# Mutating a nanobody against a RidA family protein

Target, a RidA family protein from Chloroflexota: MMADKGRSIHVDGVQHGAPIPFGARVGNMIFSSGIMGADPVTGKVPEDLESQCVFAFANMKTMLENAGATTKNVGSVKVYMKDRSQREAVNAPWLEMFPDEDDRPARHAIEYDAFPPGILVQLEVVAVLD

Starting nanobody, numbered sequentially: QVQLQESGGGLVQPGGSLRLSCAASGFTFSTYDVGWVRQAPGEGREWVSAILESYRLIYYADSVKGRFTIARDNVKNTLYLLMDSLKSDDTAVYYCARRDDEGYPGYEPIIYWGQGTQVTVSS

In silico complex, binder last:
């Protein structure tokens, strides 16, 4: 749980280059910035889409935990992909995290070809606490 | 004011080497995502190499891996592209670029460009 110093949520080892936090909590709502598929231990983004997806979902979970939430609080996930035809790679960590078809957040996959070179996927998340 | 000034282009024979330089002013070079983009006649722009500070990633296009090396000198505030084993397909205008975004995908990135430097590989 972060200290009560402000709305910003941080995830150790994963940062934006811009002066923005990993996410923000205002009242019972949590909003993320772009969640990248970086390994938080090494800080590196793997070359392959499958690994980037696994890390992106893991980083989302860490952000939620740092804000006092869990994945059960997720209302929507936007998945930005360089090549949306490869969205099956998203389904593996997605189904692992949200296995009950009657208890899944909304999801939207959006093609975005203007990522920096080497970046294949990012997530954007809205969550609501009780 | 962000300014990028490329130099070091020229005419070389196949197999030759060049070092491109990009002098930057108006920002702290070491804290931004920066790189080299080339454009051959009649073609689109292609990222050749980049230091993506916000992603802790050094990128090389498949066509240049093992031949090109990107380097940054934080004291001189200068970005380099060391090009070895040059081929005719490397003929292009090479641009130094700084890529900014606001941490949200789906927006058009802001890219600051230099004026470019011509590299011509010809026998």
């Amino acid at each position: 749980m972060m200290a009560d110093k402000g709305r910003s949520i941080h995830v150790d080892g994963v940062q934006h280059g811009a002066p923005i936090p990993f996410g923000a909590r205002v009242g019972n709502m949590i909003f993320s910035s772009g969640i990248m598929g970086a390994d938080p231990v090494t800080g590196k983004v793997p070359e392959d889409l499958e690994s980037q997806c696994v890390f992106a979902f893991a980083n989302m979970k860490t952000m939620l935990e740092n804000a006092g939430a869990t994945t059960k609080n997720v209302g929507s996930v936007k998945v930005y992909m360089k090549d949306r035809s490869q969205r099956e790679a998203v389904n593996a960590p997605w189904l692992e995290m949200f296995p009950d078809e009657d208890d899944r957040p909304a999801r939207h996959a959006i093609e975005y070809d203007a990522f920096p070179p080497g970046i294949l996927v990012q997530l954007e998340v809205v969550a609501v606490l009780d | 004011q962000v300014q990028l000034q490329e130099s070091g282009g020229g005419l070389v024979q196949p197999g030759g080497s060049l070092r491109l330089s990009c002098a930057a002013s108006g920002f702290t070079f070491s804290t931004y995502d920066v790189g080299w983009v080339r454009q051959a006649p009649g073609e689109g722009r292609e990222w050749v190499s980049a230091i993506l500070e916000s992603y802790r990633l050094i990128y090389y296009a498949d066509s240049v891996k093992g031949r090109f090396t990107i380097a940054r000198d934080n004291v001189k505030n200068t970005l380099y592209l060391l090009m070895d084993s040059l081929k005719s397909d490397d003929t292009a205008v090479y641009y130094c670029a700084r890529r900014d975004d606001e941490g949200y995908p789906g927006y058009e990135p802001i890219i600051y460009w230099g004026q470019g430097t011509q590299v011509t590989v010809s026998s």

All structures and binding effects here come from computation, not measurement.

## R56G+R99Y

Problem: What does replacing two arginines, in CDR2 and CDR3, do?

Solution: Predicted binding stays about the same, so the start remains the current lead. Tyr99 keeps arginine's contacts with the target's Ala114 and Pro116 and adds Phe115. Gly56 only grazes target Gly43, where arginine rested, possibly offsetting that gain.

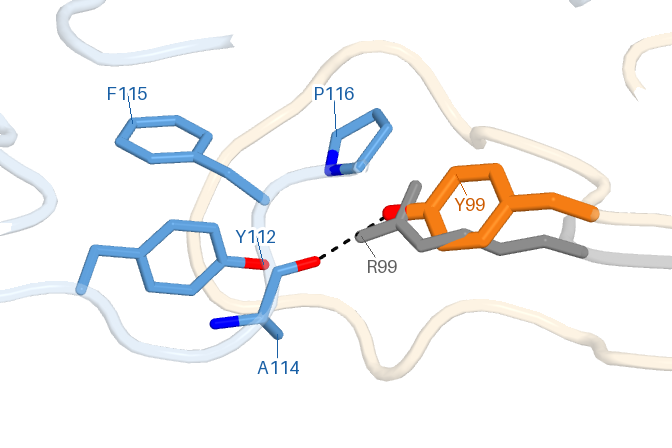
R99Y near target Ala114, Phe115 and Pro116, with the old side chain gray, the new orange and target residues blue. In every panel, a dashed line is a polar contact in that particular model; the text follows the consensus of the predictions, so the two can differ.

## L52K+P109V

Problem: How do lysine in CDR2 and valine in CDR3 fare?

Solution: This mutant is expected to be a weaker binder and cannot be placed reliably. Leu52 lies against target Pro116 and Pro117, and Pro109 against target Ala114. The nonpolar prolines may disfavor lysine's charge, though either mutation could be responsible.

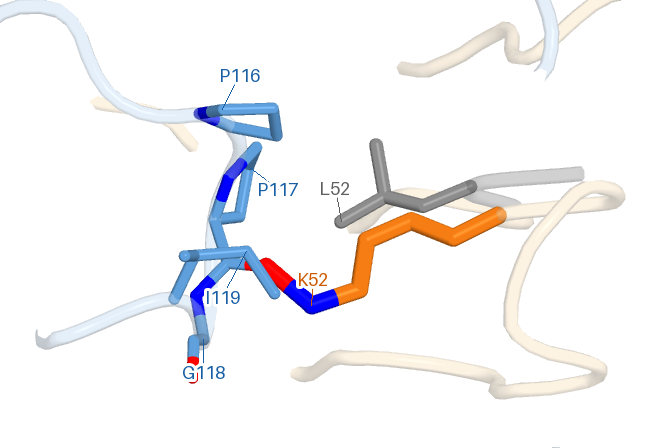
L52K beside target Pro116 and Pro117.

## G106N

Problem: What if CDR3's Gly106 becomes asparagine?

Solution: An about equally strong binder is expected, and the current lead stays. A glancing contact shifts from target Tyr80 and Tyr112 to Ala114, while binder Gly103 loses its backbone hydrogen bond with target Gly34.

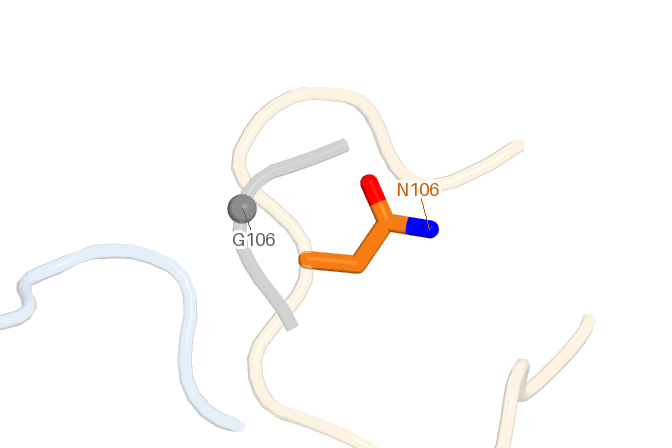
G106N, with the old binder laid onto the new pose.

## F29V+P105V

Problem: What comes of valines in CDR1 and CDR3?

Solution: The mutant is expected to be a stronger binder and becomes the current lead. Position 29 makes no steady target contact before or after. Val105 keeps proline's aromatic partners, target Tyr80, Tyr112 and Phe115.

Nearby, binder Gly103 switches its backbone hydrogen bond from target Gly34 to Gln122, Tyr104 trades target Glu124 for Ile20, and Pro109 leaves target Ala114. Removing proline's rigid ring may let CDR3 resettle, but neither mutation is tested alone.

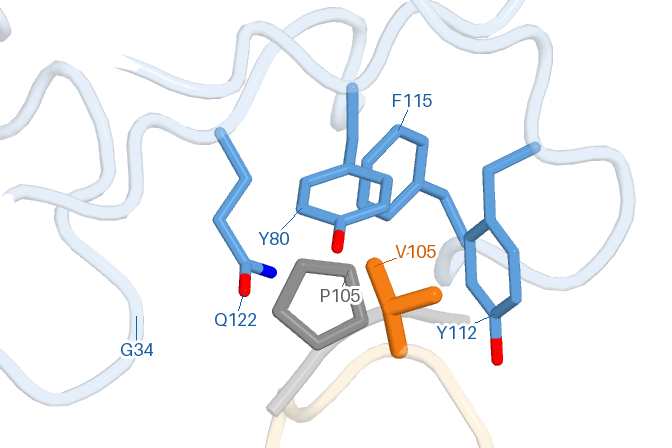
P105V among target Tyr80, Tyr112, Phe115 and Gln122.

## Y55M

Problem: How does methionine do in place of CDR2's Tyr55?

Solution: A much weaker binder is expected, with no dependable pose. Tyr55 nestles among target Met36, Val45, Pro116 and Ile119, sharing a backbone hydrogen bond with Val45. Flexible methionine probably fills this hydrophobic patch less well than a broad ring.

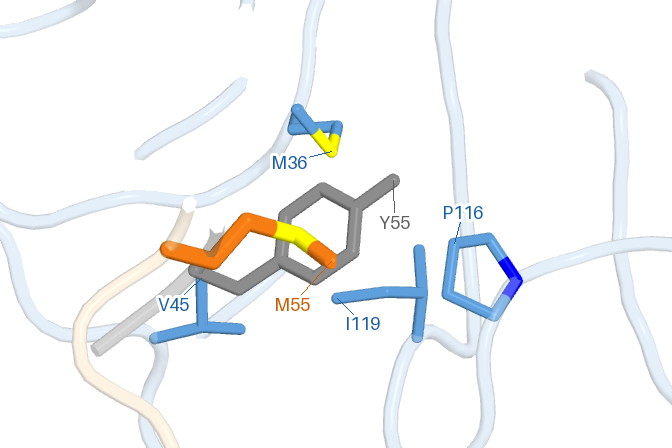
Y55M among target Met36, Val45, Pro116 and Ile119.

## L57W+E102D+Y104W

Problem: What about tryptophans in CDR2 and CDR3, plus a shorter acid?

Solution: This is expected to be a far weaker binder, and its placement is uncertain. In the current lead, Leu57 meets target Gly118, Glu102 skims the target's His16 loop, and Tyr104 touches target Ile20 and hydrogen-bonds to Ser33. The tryptophans may be too bulky.

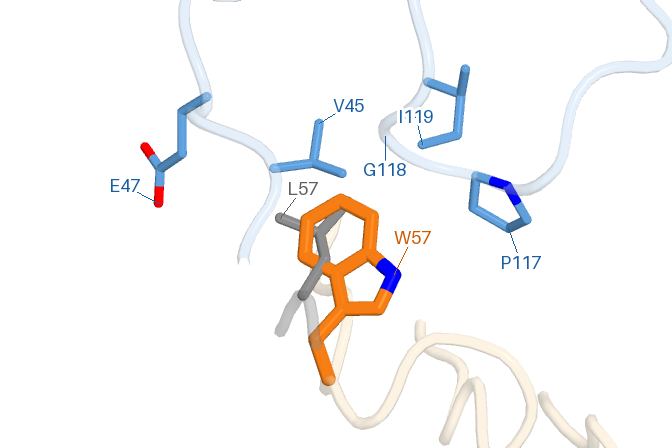
L57W near target Glu47, Pro117 and Gly118.

## Y55F+Y59A+G103Q

Problem: What if two CDR2 tyrosines change and CDR3 gains a glutamine?

Solution: Predicted binding falls sharply, and no clear pose emerges. Phe55 keeps a ring, but Ala59 removes the one covering target Pro117 and Gly118. Gln103 may also disturb the backbone bond to target Gln122. These effects cannot be separated.

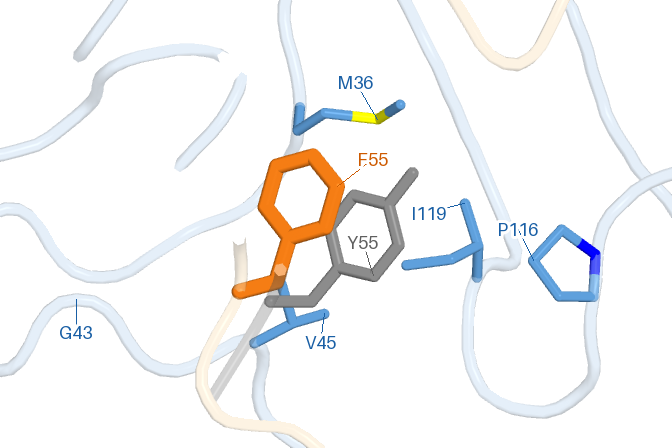
Y55F among target Met36, Val45, Pro116 and Ile119.

## Y59M

Problem: What does methionine do at CDR2's position 59?

Solution: It is expected to make a much weaker binder, with no trustworthy pose. Tyr59 covers target Pro117 and Gly118. Aromatic rings stack well on proline and exposed backbone, which methionine probably cannot match.

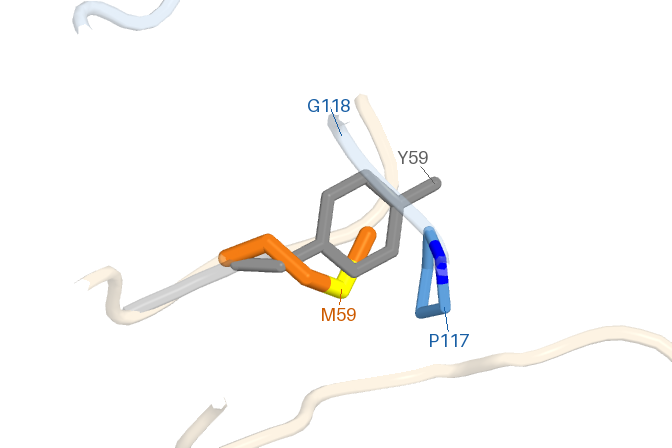
Y59M laid onto the earlier pose, beside target Pro117 and Gly118.

## D101T

Problem: How does threonine compare with CDR3's Asp101?

Solution: The mutant is expected to be a weaker binder. Asp101 touches target Pro116, but threonine's placement is unresolved, so the contacts do not explain the loss.

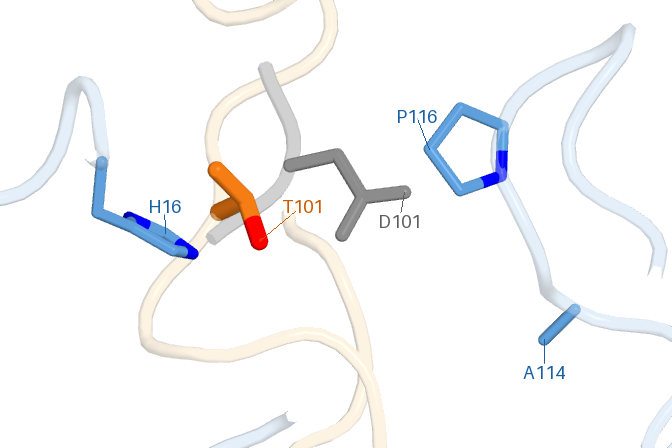
D101T near target His16, Ala114 and Pro116.

## Y55M+G103T

Problem: What happens when CDR2's Met55 comes with threonine in CDR3?

Solution: A far weaker binder is again expected, without a settled pose. Losing the ring beside target Met36 and Ile119 could suffice, so any effect on Gly103's bond to target Gln122 is unknown.

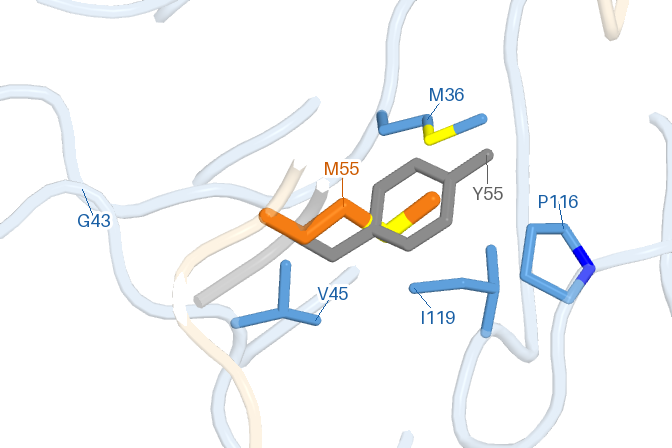
Y55M near target Met36, Gly43, Val45 and Ile119.

## Y55I+L57Y

Problem: Can CDR2's tyrosine move two positions along, leaving isoleucine behind?

Solution: The result is expected to be a much weaker binder and has no reliable fit. A ring at position 57, which faces target Gly118, apparently cannot replace one in the target's Met36 patch.

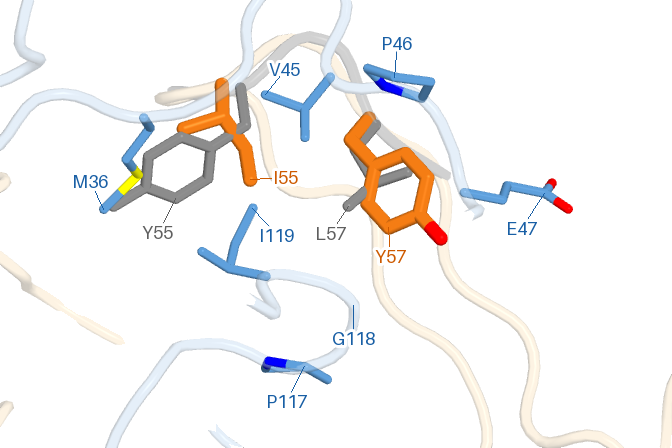
Y55I+L57Y laid onto the earlier pose, near target Met36, Val45 and Gly118.

## E102Y

Problem: What does tyrosine do in place of CDR3's Glu102?

Solution: A stronger binder is expected, and it becomes the current lead. Glutamate only brushes target His16, Ala18 and Ile20, whereas tyrosine lies against Gly17, Ala18 and Pro19. Its ring plausibly suits this uncharged stretch. Binder Leu57 and Tyr104 also gain contacts with target Glu47 and His16 respectively, though Tyr107 loses its backbone bond to target Tyr112.

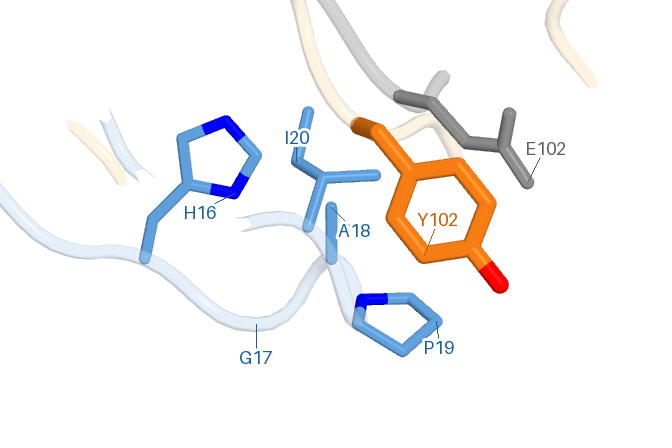
E102Y beside target Gly17, Ala18 and Pro19.

## R56Q+Y102V+G103S

Problem: How does glutamine in CDR2 fare with valine and serine in CDR3?

Solution: The mutant is expected to be a far weaker binder, its pose undetermined. It gives up Tyr102's ring and Arg56, which hydrogen-bonds to target Thr42's backbone and rests on Gly43 and Lys44. Either loss, or Ser103, could contribute.

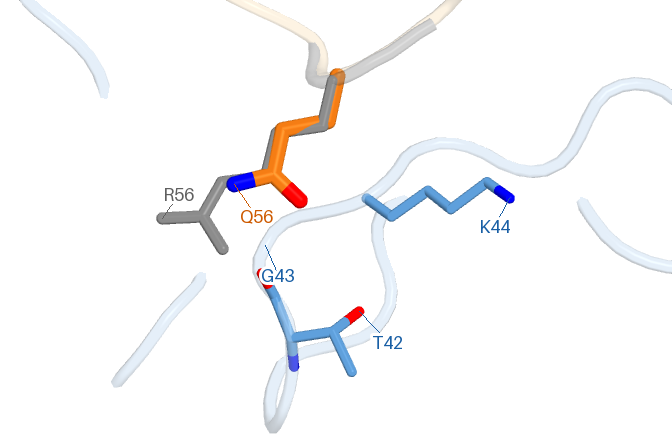
R56Q laid onto the earlier pose, beside target Thr42, Gly43 and Lys44.

## L52D+Y104F

Problem: What about aspartate in CDR2 and phenylalanine in CDR3?

Solution: Together they are expected to give a much weaker binder. Asp52 loses leucine's contact with target Pro117 and only skims Pro116. Phe104 keeps most of tyrosine's neighbors but loses target Met36 and the hydrogen bond to His16. Both a charge beside prolines and the missing hydroxyl may matter.

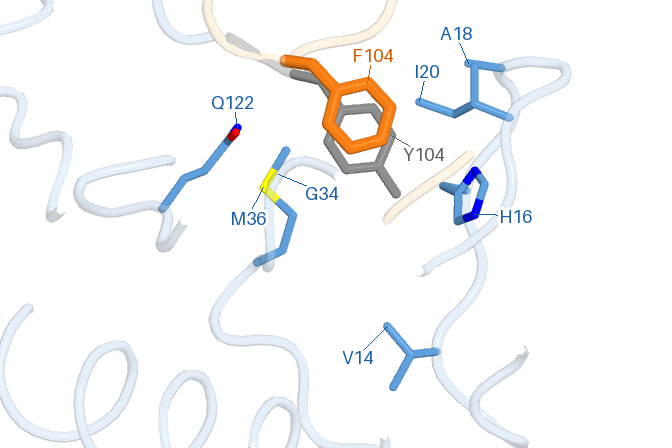
Y104F among target His16, Ile20, Gly34 and Met36.

## L57R+G103L

Problem: What follows from arginine in CDR2 and leucine in CDR3?

Solution: Modelled binding is far weaker, with no convincing pose. Leu57 touches target Glu47 and Gly118, so arginine might seem a natural partner for the acid. However, Leu103 may crowd the backbone bond to target Gln122, and neither mutation is isolated.

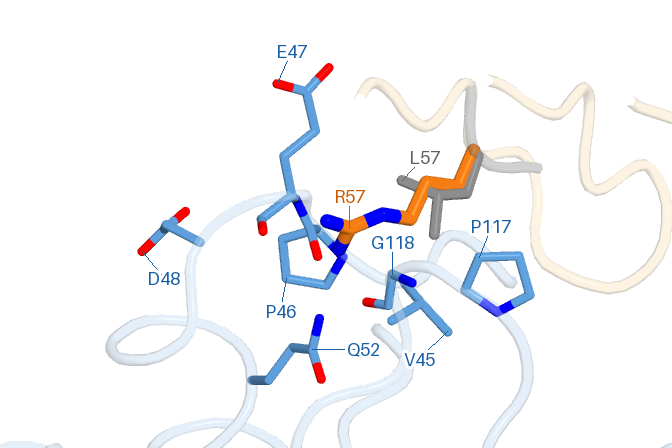
L57R laid onto the earlier pose, near target Glu47, Asp48 and Gly118.

## R99W+D101G+I110K

Problem: How do tryptophan, glycine and lysine fare together in CDR3?

Solution: This mutant is expected to be a stronger binder and takes over as the current lead. Trp99 gives up arginine's hydrogen bond to target Ala114 but spreads across Phe115, Pro116 and Pro117, a plausible home for a large ring. Gly101 and Lys110 make no steady target contact, and their predecessors made little or none. Binder Tyr104 leaves target Ile20 and bonds to Gln15's backbone. The credit belongs to the combination.

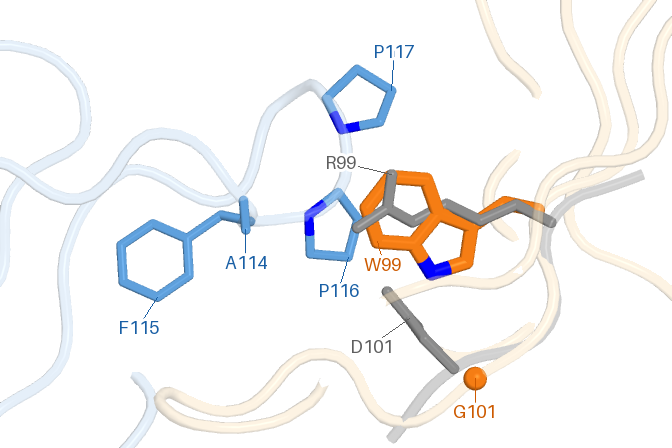
R99W+D101G near target Phe115, Pro116 and Pro117.

## W99L+Y102D+G106N

Problem: What if CDR3 takes leucine, aspartate and asparagine?

Solution: A comparable binder is expected, so the current lead stands. Leu99 retains only target Pro116. Asp102 hydrogen-bonds to the backbone of target Gly17 and Ala18, where tyrosine rested, and Asn106 bonds to target Gly34 instead of Tyr112. Polar contacts may make up for the lost rings.

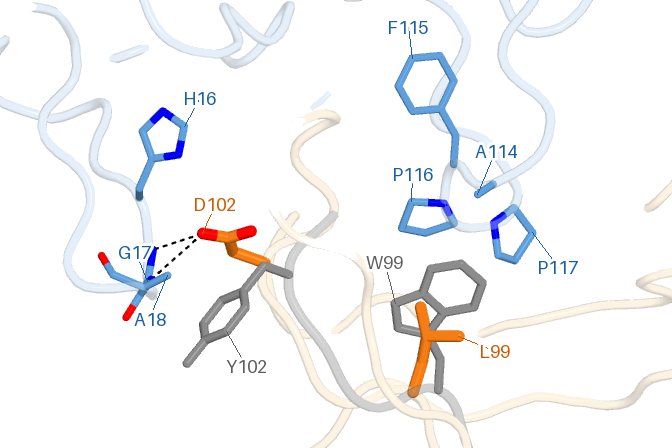
Y102D+W99L near target Gly17, Ala18 and Pro116.

## The final design

The best design carries F29V+R99W+D101G+E102Y+P105V+I110K: QVQLQESGGGLVQPGGSLRLSCAASGFTVSTYDVGWVRQAPGEGREWVSAILESYRLIYYADSVKGRFTIARDNVKNTLYLLMDSLKSDDTAVYYCARWDGYGYVGYEPKIYWGQGTQVTVSS

It is expected to be a much stronger binder than the start, with moderate confidence in its predicted interface.

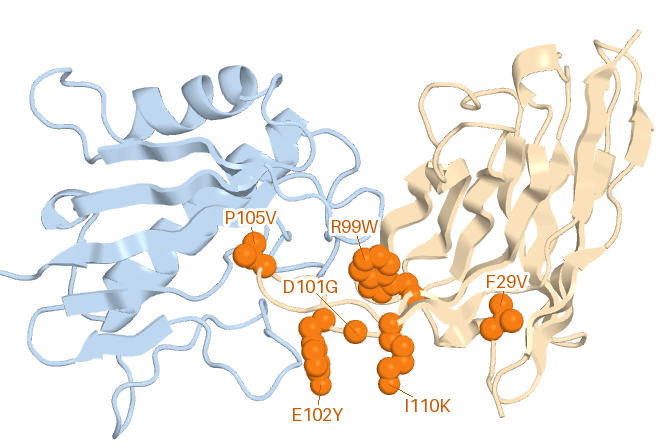
The final complex, with the target pale blue, the binder pale orange and mutated side chains as orange spheres.

## What this target wants

The predictions favor rings and nonpolar side chains around the target's Phe115 to Ile119 loop. Binder Tyr55 and Tyr59 have the clearest support, joined by Trp47, Leu52, Leu57 and Trp99.

In CDR3, they favor Tyr102 against target Gly17 and Ala18, although a hydrogen-bonding aspartate is tolerated in one combination. Gly103 offers its backbone to target Gln122, Tyr104 supplies a ring and a hydroxyl, and compact Val105 meets the target's aromatic cluster.

They argue against replacing Tyr55 or Tyr59, and against threonine at 101. Charges at 52 and substitutions at 57, 103 or 104 also look risky, though that evidence comes only from combined mutations.